The surface that this binder covered on its target, the protein with UniProt accession Q553D3, was almost entirely helical. Isoleucines and a phenylalanine formed a nonpolar patch, with glutamates, lysines and other polar residues around it. Across that surface lay the four-stranded sheet of a 94-residue minibinder.

The target sequence: NRFKSVNELYSTELSYLNSLLILRDFYFIPMEVEARVTKLFKSEEINKVFSNLKSILQISTEITHLLEERLSVSPVKIGDIFVKFAPIFKIYVEYVNNFDKVAPQLKAMTENPQSKKFFSEQRNKSRVATDINSLLIMPVQRCPRYELLLREILKHTQEDHVEFKNIKSAYESIKDINKYINDR

The starting binder: SRVRLIIFVEGDSPEKLEEFAERVIEEARKLAEKLGGKIRVEVTSDGNRLFIVITIKGLTPEEAKEIAERLEELAEELAKKLGLEVVITEEIRK

Co-folded model of the target and the binder:
Amino acid sequence: NRFKSVNELYSTELSYLNSLLILRDFYFIPMEVEARVTKLFKSEEINKVFSNLKSILQISTEITHLLEERLSVSPVKIGDIFVKFAPIFKIYVEYVNNFDKVAPQLKAMTENPQSKKFFSEQRNKSRVATDINSLLIMPVQRCPRYELLLREILKHTQEDHVEFKNIKSAYESIKDINKYINDR
Amino acid sequence: SRVRLIIFVEGDSPEKLEEFAERVIEEARKLAEKLGGKIRVEVTSDGNRLFIVITIKGLTPEEAKEIAERLEELAEELAKKLGLEVVITEEIRK
């Protein structure tokens, strides 16, 4: 039903946000510290791995906050969030286009035993079994998943429902953005 | 009431992005002080992009609506003048 599909959008956004926070807190920030303090990493290497992660994290943070607020109020209205944010999602193009370079860059970095030890230690501290490569692919997968989630919500939204127009607009906007991302 | 204004701004000129942020934030601080609101500003910079989040608490519902409208209008006018792309979202909560 509609309630279940909207809650899935929120719960997967929260999970996605948590994965982005792990990337920031246990990898990106500590790597920047090591680049400054021990020179273990160069800024160029860090930027190649993470691309525009900071922008993506900010977007997910705000979407999560908005969804939390909207789910606490009846009737639940979330379509306008995605209509407003759809133009911003074009920044995913940069991340997706850079992704081919990420795995080779990480492999090159871990040829250094000190770097390999660093990644192992950060993974242990994060208490997450998933390796950094599996976290880094999540933004590549998120926009297509938004489209599927919005399609499912639209499927369960009657045409006379107060949210129908906004959900339909949201779905179409994300579909167009995904086409834009795929064409670039 | 609380206003949360989320501004995404993008452009090729670091100087114009800085000018945009400074002028929008300055106006937000001025309006918050005038109305007795408590303001928090968060800025995230990422290449040719800025995310500016402005939160103002302690407003009447009418003041919250007024601040949101004025800041949105300023941000849109300034972005157009400076040749920047802007997307603005606001949320008002009691």

Nothing here was measured at the bench; the structures and the effects on binding all came from a model. Each round was built on, and compared with, the best design so far, which I'll call the reference.

## Round 1: Position 8

The first change was Phe8 to Leu, on the binder's first strand, where the ring rested against the target's Ile88 and Ile91. The predicted binding call was a large loss. The model could no longer place the binder with confidence, so there were no new contacts to read. Leucine is also nonpolar, but perhaps lacked the reach. The starting design remained the reference.

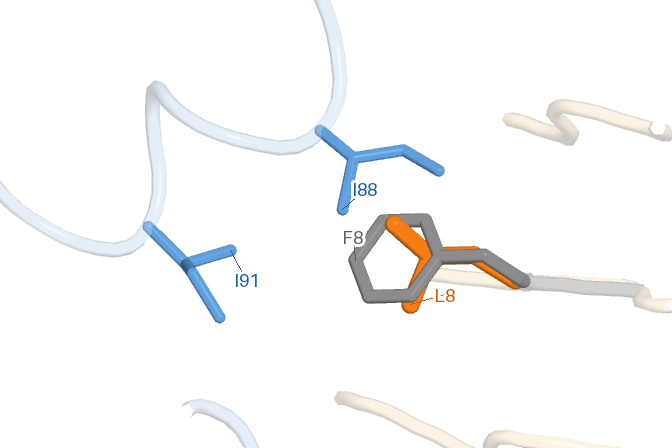
Phe8 to Leu beside the target's Ile88 and Ile91, with the old side chain gray, the new one orange and target residues blue. Only one of the repeated predictions is pictured each time, with dashes for its possible hydrogen bonds; the discussion ignores those that don't recur across predictions.

## Round 2: Positions 2 and 8

Arg2 to His came together with Phe8 to Ile. Arg2 had formed a salt bridge with the target's Glu69, while Phe8 covered Ile88 and Ile91. Should this pair be adopted, the model predicted, the target would be held far more weakly. Again no reliable placement emerged. A lost charge pair, a shorter side chain at position 8, or both could have been responsible, and neither change was kept.

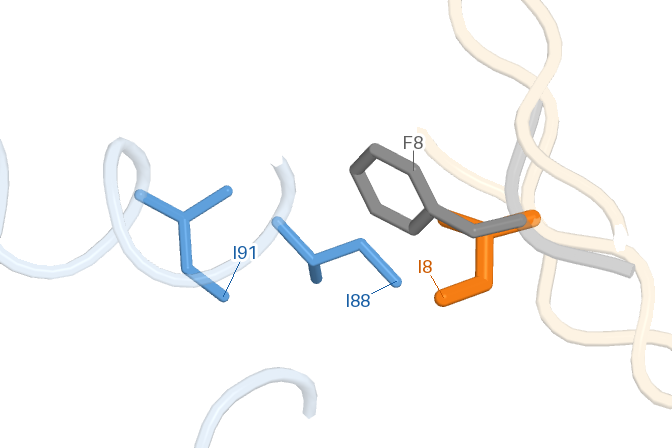
Phe8 to Ile, with the target's Ile88 and Ile91.

## Round 3: Positions 8 and 45

Next came Phe8 to Met, facing the same isoleucines, with Ser45 to Glu on the second strand, where the serine had a backbone hydrogen bond to the target's Lys54. Provided both were present, the binder's hold was predicted to tighten, and this became the reference.

Met8 still lay against Ile88 and Ile91, and Glu45 kept the backbone bond. Elsewhere, the binder's Thr44, Arg49 and Glu90 gained hydrogen bonds to the target's Gln58, Ser55 and Lys84, respectively. A long, flexible methionine may have fitted where branched side chains could not, but the credit belonged to the pair.

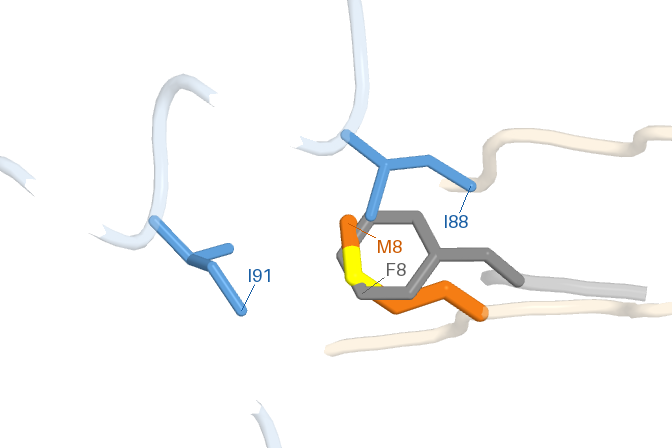
Phe8 to Met, with the target's Ile88 and Ile91.

## Round 4: Positions 8 and 45

Met8 to Arg put a charge opposite those isoleucines, and Glu45 to Ser restored the original residue beside the target's Lys54. The model's verdict was that this seemed to hurt binding badly. The binder took up a different pose, with Arg8 paired to the target's Glu62 and Ser45 making a backbone bond to Lys84. Since serine had been compatible with the original pose, the likely cause was a charge that the nonpolar patch could not accommodate. Met8 and Glu45 stayed.

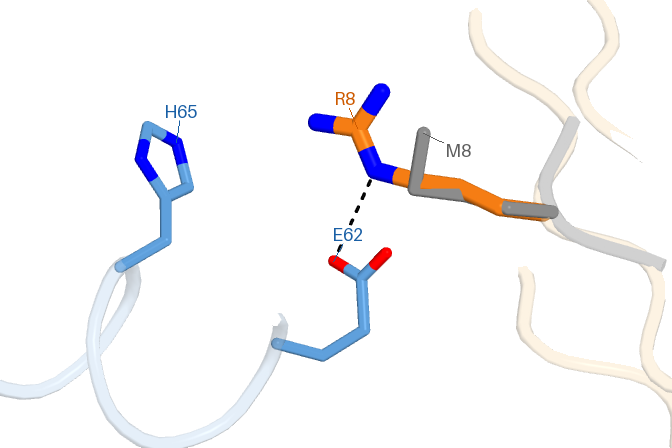
Met8 to Arg, with the old binder laid onto the new pose, near the target's Glu62 and His65.

## Round 5: Position 49

On the third strand, Arg49 to Tyr replaced a residue that hydrogen-bonded to the target's Ser55, leaned on Ile91 and formed a salt bridge with Glu94. Given this change, the model expected greatly diminished binding, and it found no convincing arrangement for the complex. A rigid, bulky ring may have fitted poorly where a flexible chain had been. The reference kept its arginine.

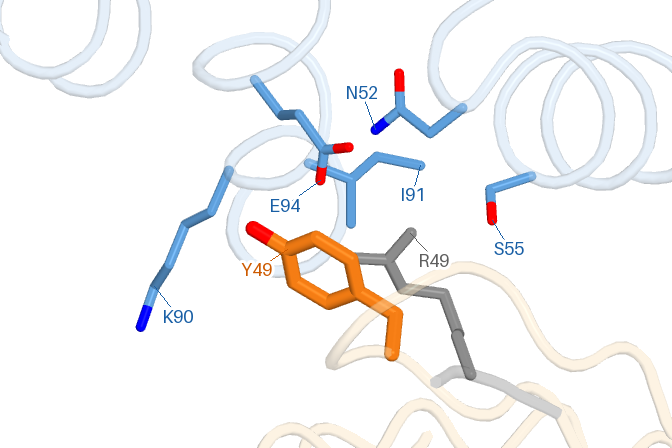
Arg49 to Tyr among the target's Asn52, Ser55, Lys90, Ile91 and Glu94.

## Round 6: Position 87

Val87 to Tyr took us to the fourth strand, where the valine touched the target's Pro87 and Ile88. The computed call was a gain in binding. Tyrosine kept those contacts and extended to the target's Lys90, both lying against it and hydrogen-bonding to it. A ring tipped with a hydroxyl plausibly suited lysine's nonpolar stem and charged end. Tyr87 was carried forward.

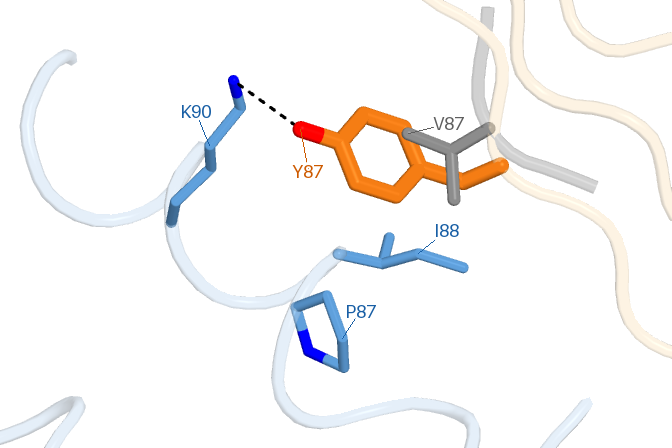
Val87 to Tyr, with the target's Pro87, Ile88 and Lys90.

## Round 7: Position 46

Back on the second strand, the change was Asp46 to Gln. The aspartate sat against the target's Asn52 and Lys54 and hydrogen-bonded to both the backbone and side chain of Ser55. Were glutamine adopted, the target was expected to be held much more weakly. The binder's placement became uncertain, perhaps because a longer, neutral side chain could not reproduce that close hydrogen bonding. Asp46 was retained.

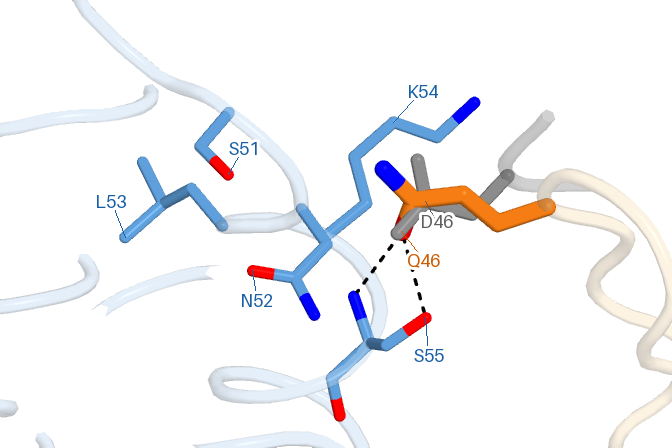
Asp46 to Gln beside the target's stretch from Ser51 to Ser55.

## Round 8: Position 89

Thr89 to Ile altered a fourth-strand residue that contacted the target's Lys84 and Phe85. With isoleucine present, the predicted hold tightened greatly, giving a new reference.

Ile89 kept those neighbours and added the target's Ile88. Exchanging a hydroxyl for hydrocarbon probably matched the nonpolar patch better, while preserving the branched shape that strands favor. Elsewhere, the binder's Val53 settled against the target's Glu62, although the binder's Glu42 also brought a like charge near it.

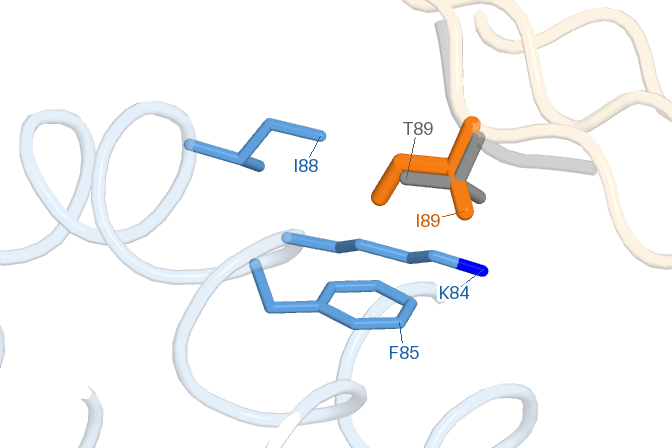
Thr89 to Ile, with the target's Lys84, Phe85 and Ile88.

## Round 9: Position 6

Ile6 to Met returned us to the first strand, where the isoleucine lay against the target's Glu62. The model's verdict was that this seemed not to matter for binding. Methionine also reached the target's Phe85, but among other shifts the binder's Thr44 lost its hydrogen bond to Gln58. Gains and losses may have cancelled, and the reference stood.

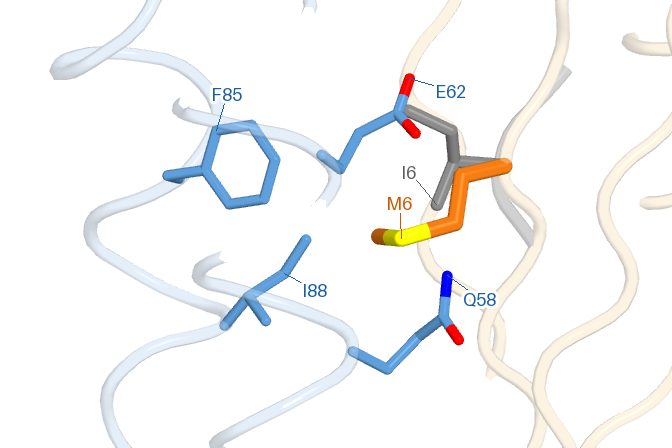
Ile6 to Met among the target's Gln58, Glu62, Phe85 and Ile88.

## Round 10: Position 6

Ile6 to His replaced the same contact with the target's Glu62. Given histidine, the model expected sharply diminished binding. His6 still touched Glu62, but the binder's Arg4 lost its salt bridge to that residue, and Arg49 lost its bond to Ser55. New contacts from the binder's Arg93 to Glu69 and Ser72 evidently did not compensate. A polar ring may have unsettled the neighbouring charge pair without adding useful packing. The change was dropped.

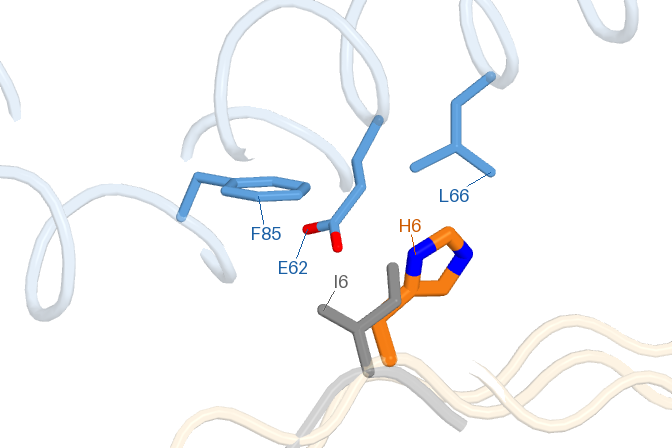
Ile6 to His, with the target's Glu62, Leu66 and Phe85.

## Round 11: Position 6

Ile6 to Phe again started from the isoleucine resting on the target's Glu62. The predicted binding call was a slight gain, enough to make this the reference. The ring spread across the target's Gln58, Ile59, Glu62 and Phe85. Meanwhile the binder's Glu42 no longer sat near Glu62, its Phe51 lost touch with Ile59, and its Arg49 lost the salt bridge to Glu94. Broader nonpolar contact probably helped, with those last losses limiting the benefit.

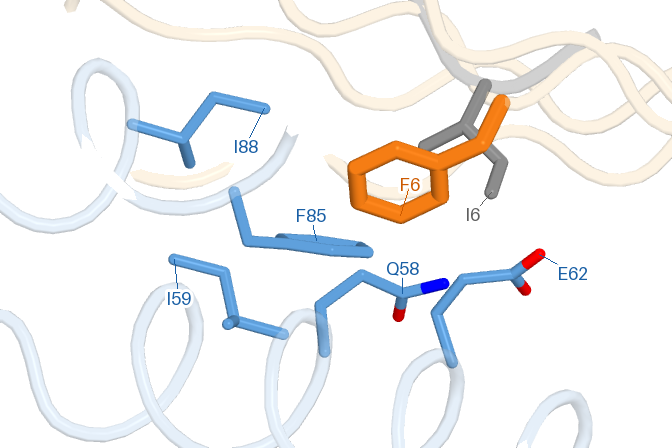
Ile6 to Phe among the target's Gln58, Ile59, Glu62, Phe85 and Ile88.

## Round 12: Position 49

Arg49 to Lys replaced an arginine that now bonded to the target's Ser55 and rested on Ile91. Should lysine be adopted, the model suggested, the target would be held about equally tightly. Lys49 kept the Ile91 contact and traded the Ser55 bond for a salt bridge with Glu94, while the binder's Glu10 and Glu85 lost their bridges to the target's Lys90. It looked like an even exchange, and Arg49 stayed.

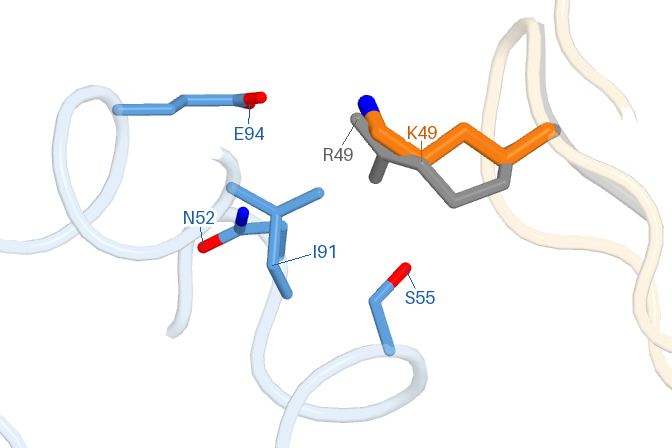
Arg49 to Lys, with the target's Asn52, Ser55, Ile91 and Glu94.

## Round 13: Position 44

Thr44 to Leu altered the second-strand residue that hydrogen-bonded to the target's Gln58. With leucine present, the modelled hold stayed much the same. Leu44 leaned on the target's Lys54 instead, and the binder's Phe51 regained Ile59. Added packing apparently offset the missing hydrogen bond, and the reference was unchanged.

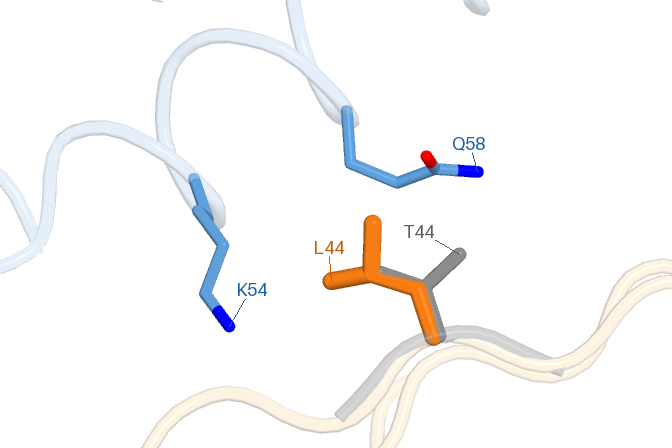
Thr44 to Leu beside the target's Lys54 and Gln58.

## Round 14: Position 49

Arg49 to Met put a neutral chain where arginine met the target's Ser55 and Ile91. Given methionine, the model expected essentially unaltered binding, and the change was not kept. Met49 only grazed those residues, so positive charge seemed dispensable here. Flexibility may have been what separated arginine, lysine and methionine from tyrosine, though tyrosine was tried in an earlier reference.

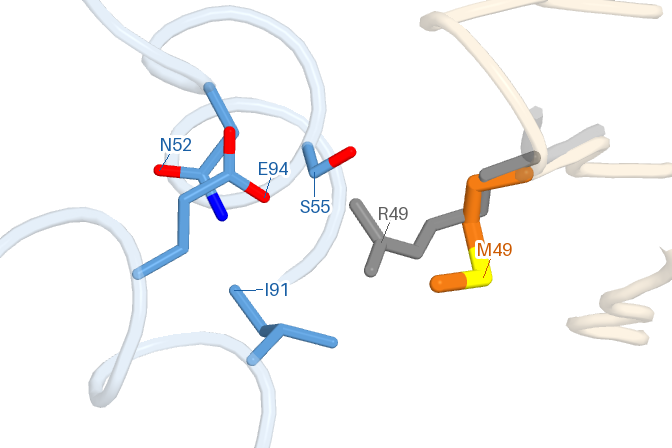
Arg49 to Met, with the target's Asn52, Ser55, Ile91 and Glu94.

The best design overall was the one from round 11: SRVRLFIMVEGDSPEKLEEFAERVIEEARKLAEKLGGKIRVEVTEDGNRLFIVITIKGLTPEEAKEIAERLEELAEELAKKLGLEVYIIEEIRK

It carried Ile6 to Phe, Phe8 to Met, Ser45 to Glu, Val87 to Tyr and Thr89 to Ile. Its predicted binding was far better than that of the starting design, and its interface was modelled with confidence.

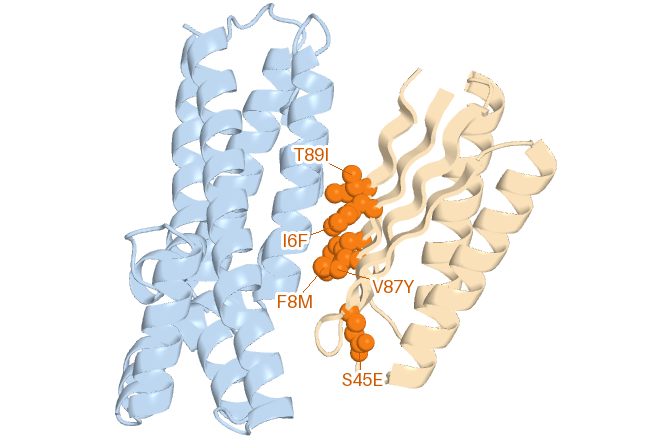
The whole final complex, with the target pale blue, the binder pale orange and side chains that differ from the start as orange spheres.

So what did this target want from a binder? The predictions favored nonpolar cover over its Phe85, Ile88 and Ile91. On the binder, that meant isoleucine at 89 above all, tyrosine at 87 reaching toward the target's Lys90, and, by a small margin, phenylalanine at 6. Position 8 suited a nonpolar side chain with reach, and fared best as methionine in company with Glu45.

Around that patch, the predictions favored keeping the binder's Asp46 against the target's Ser55 and a flexible chain at 49, while position 44 accepted threonine or leucine. The best design also paired binder arginines with the target's Glu62 and Glu69, and binder glutamates with its Arg70 and Lys90, though none of these pairs was tested alone. The changes the predictions warned against were a shorter branched residue or an arginine at 8, histidine at 6, glutamine at 46 and tyrosine at 49.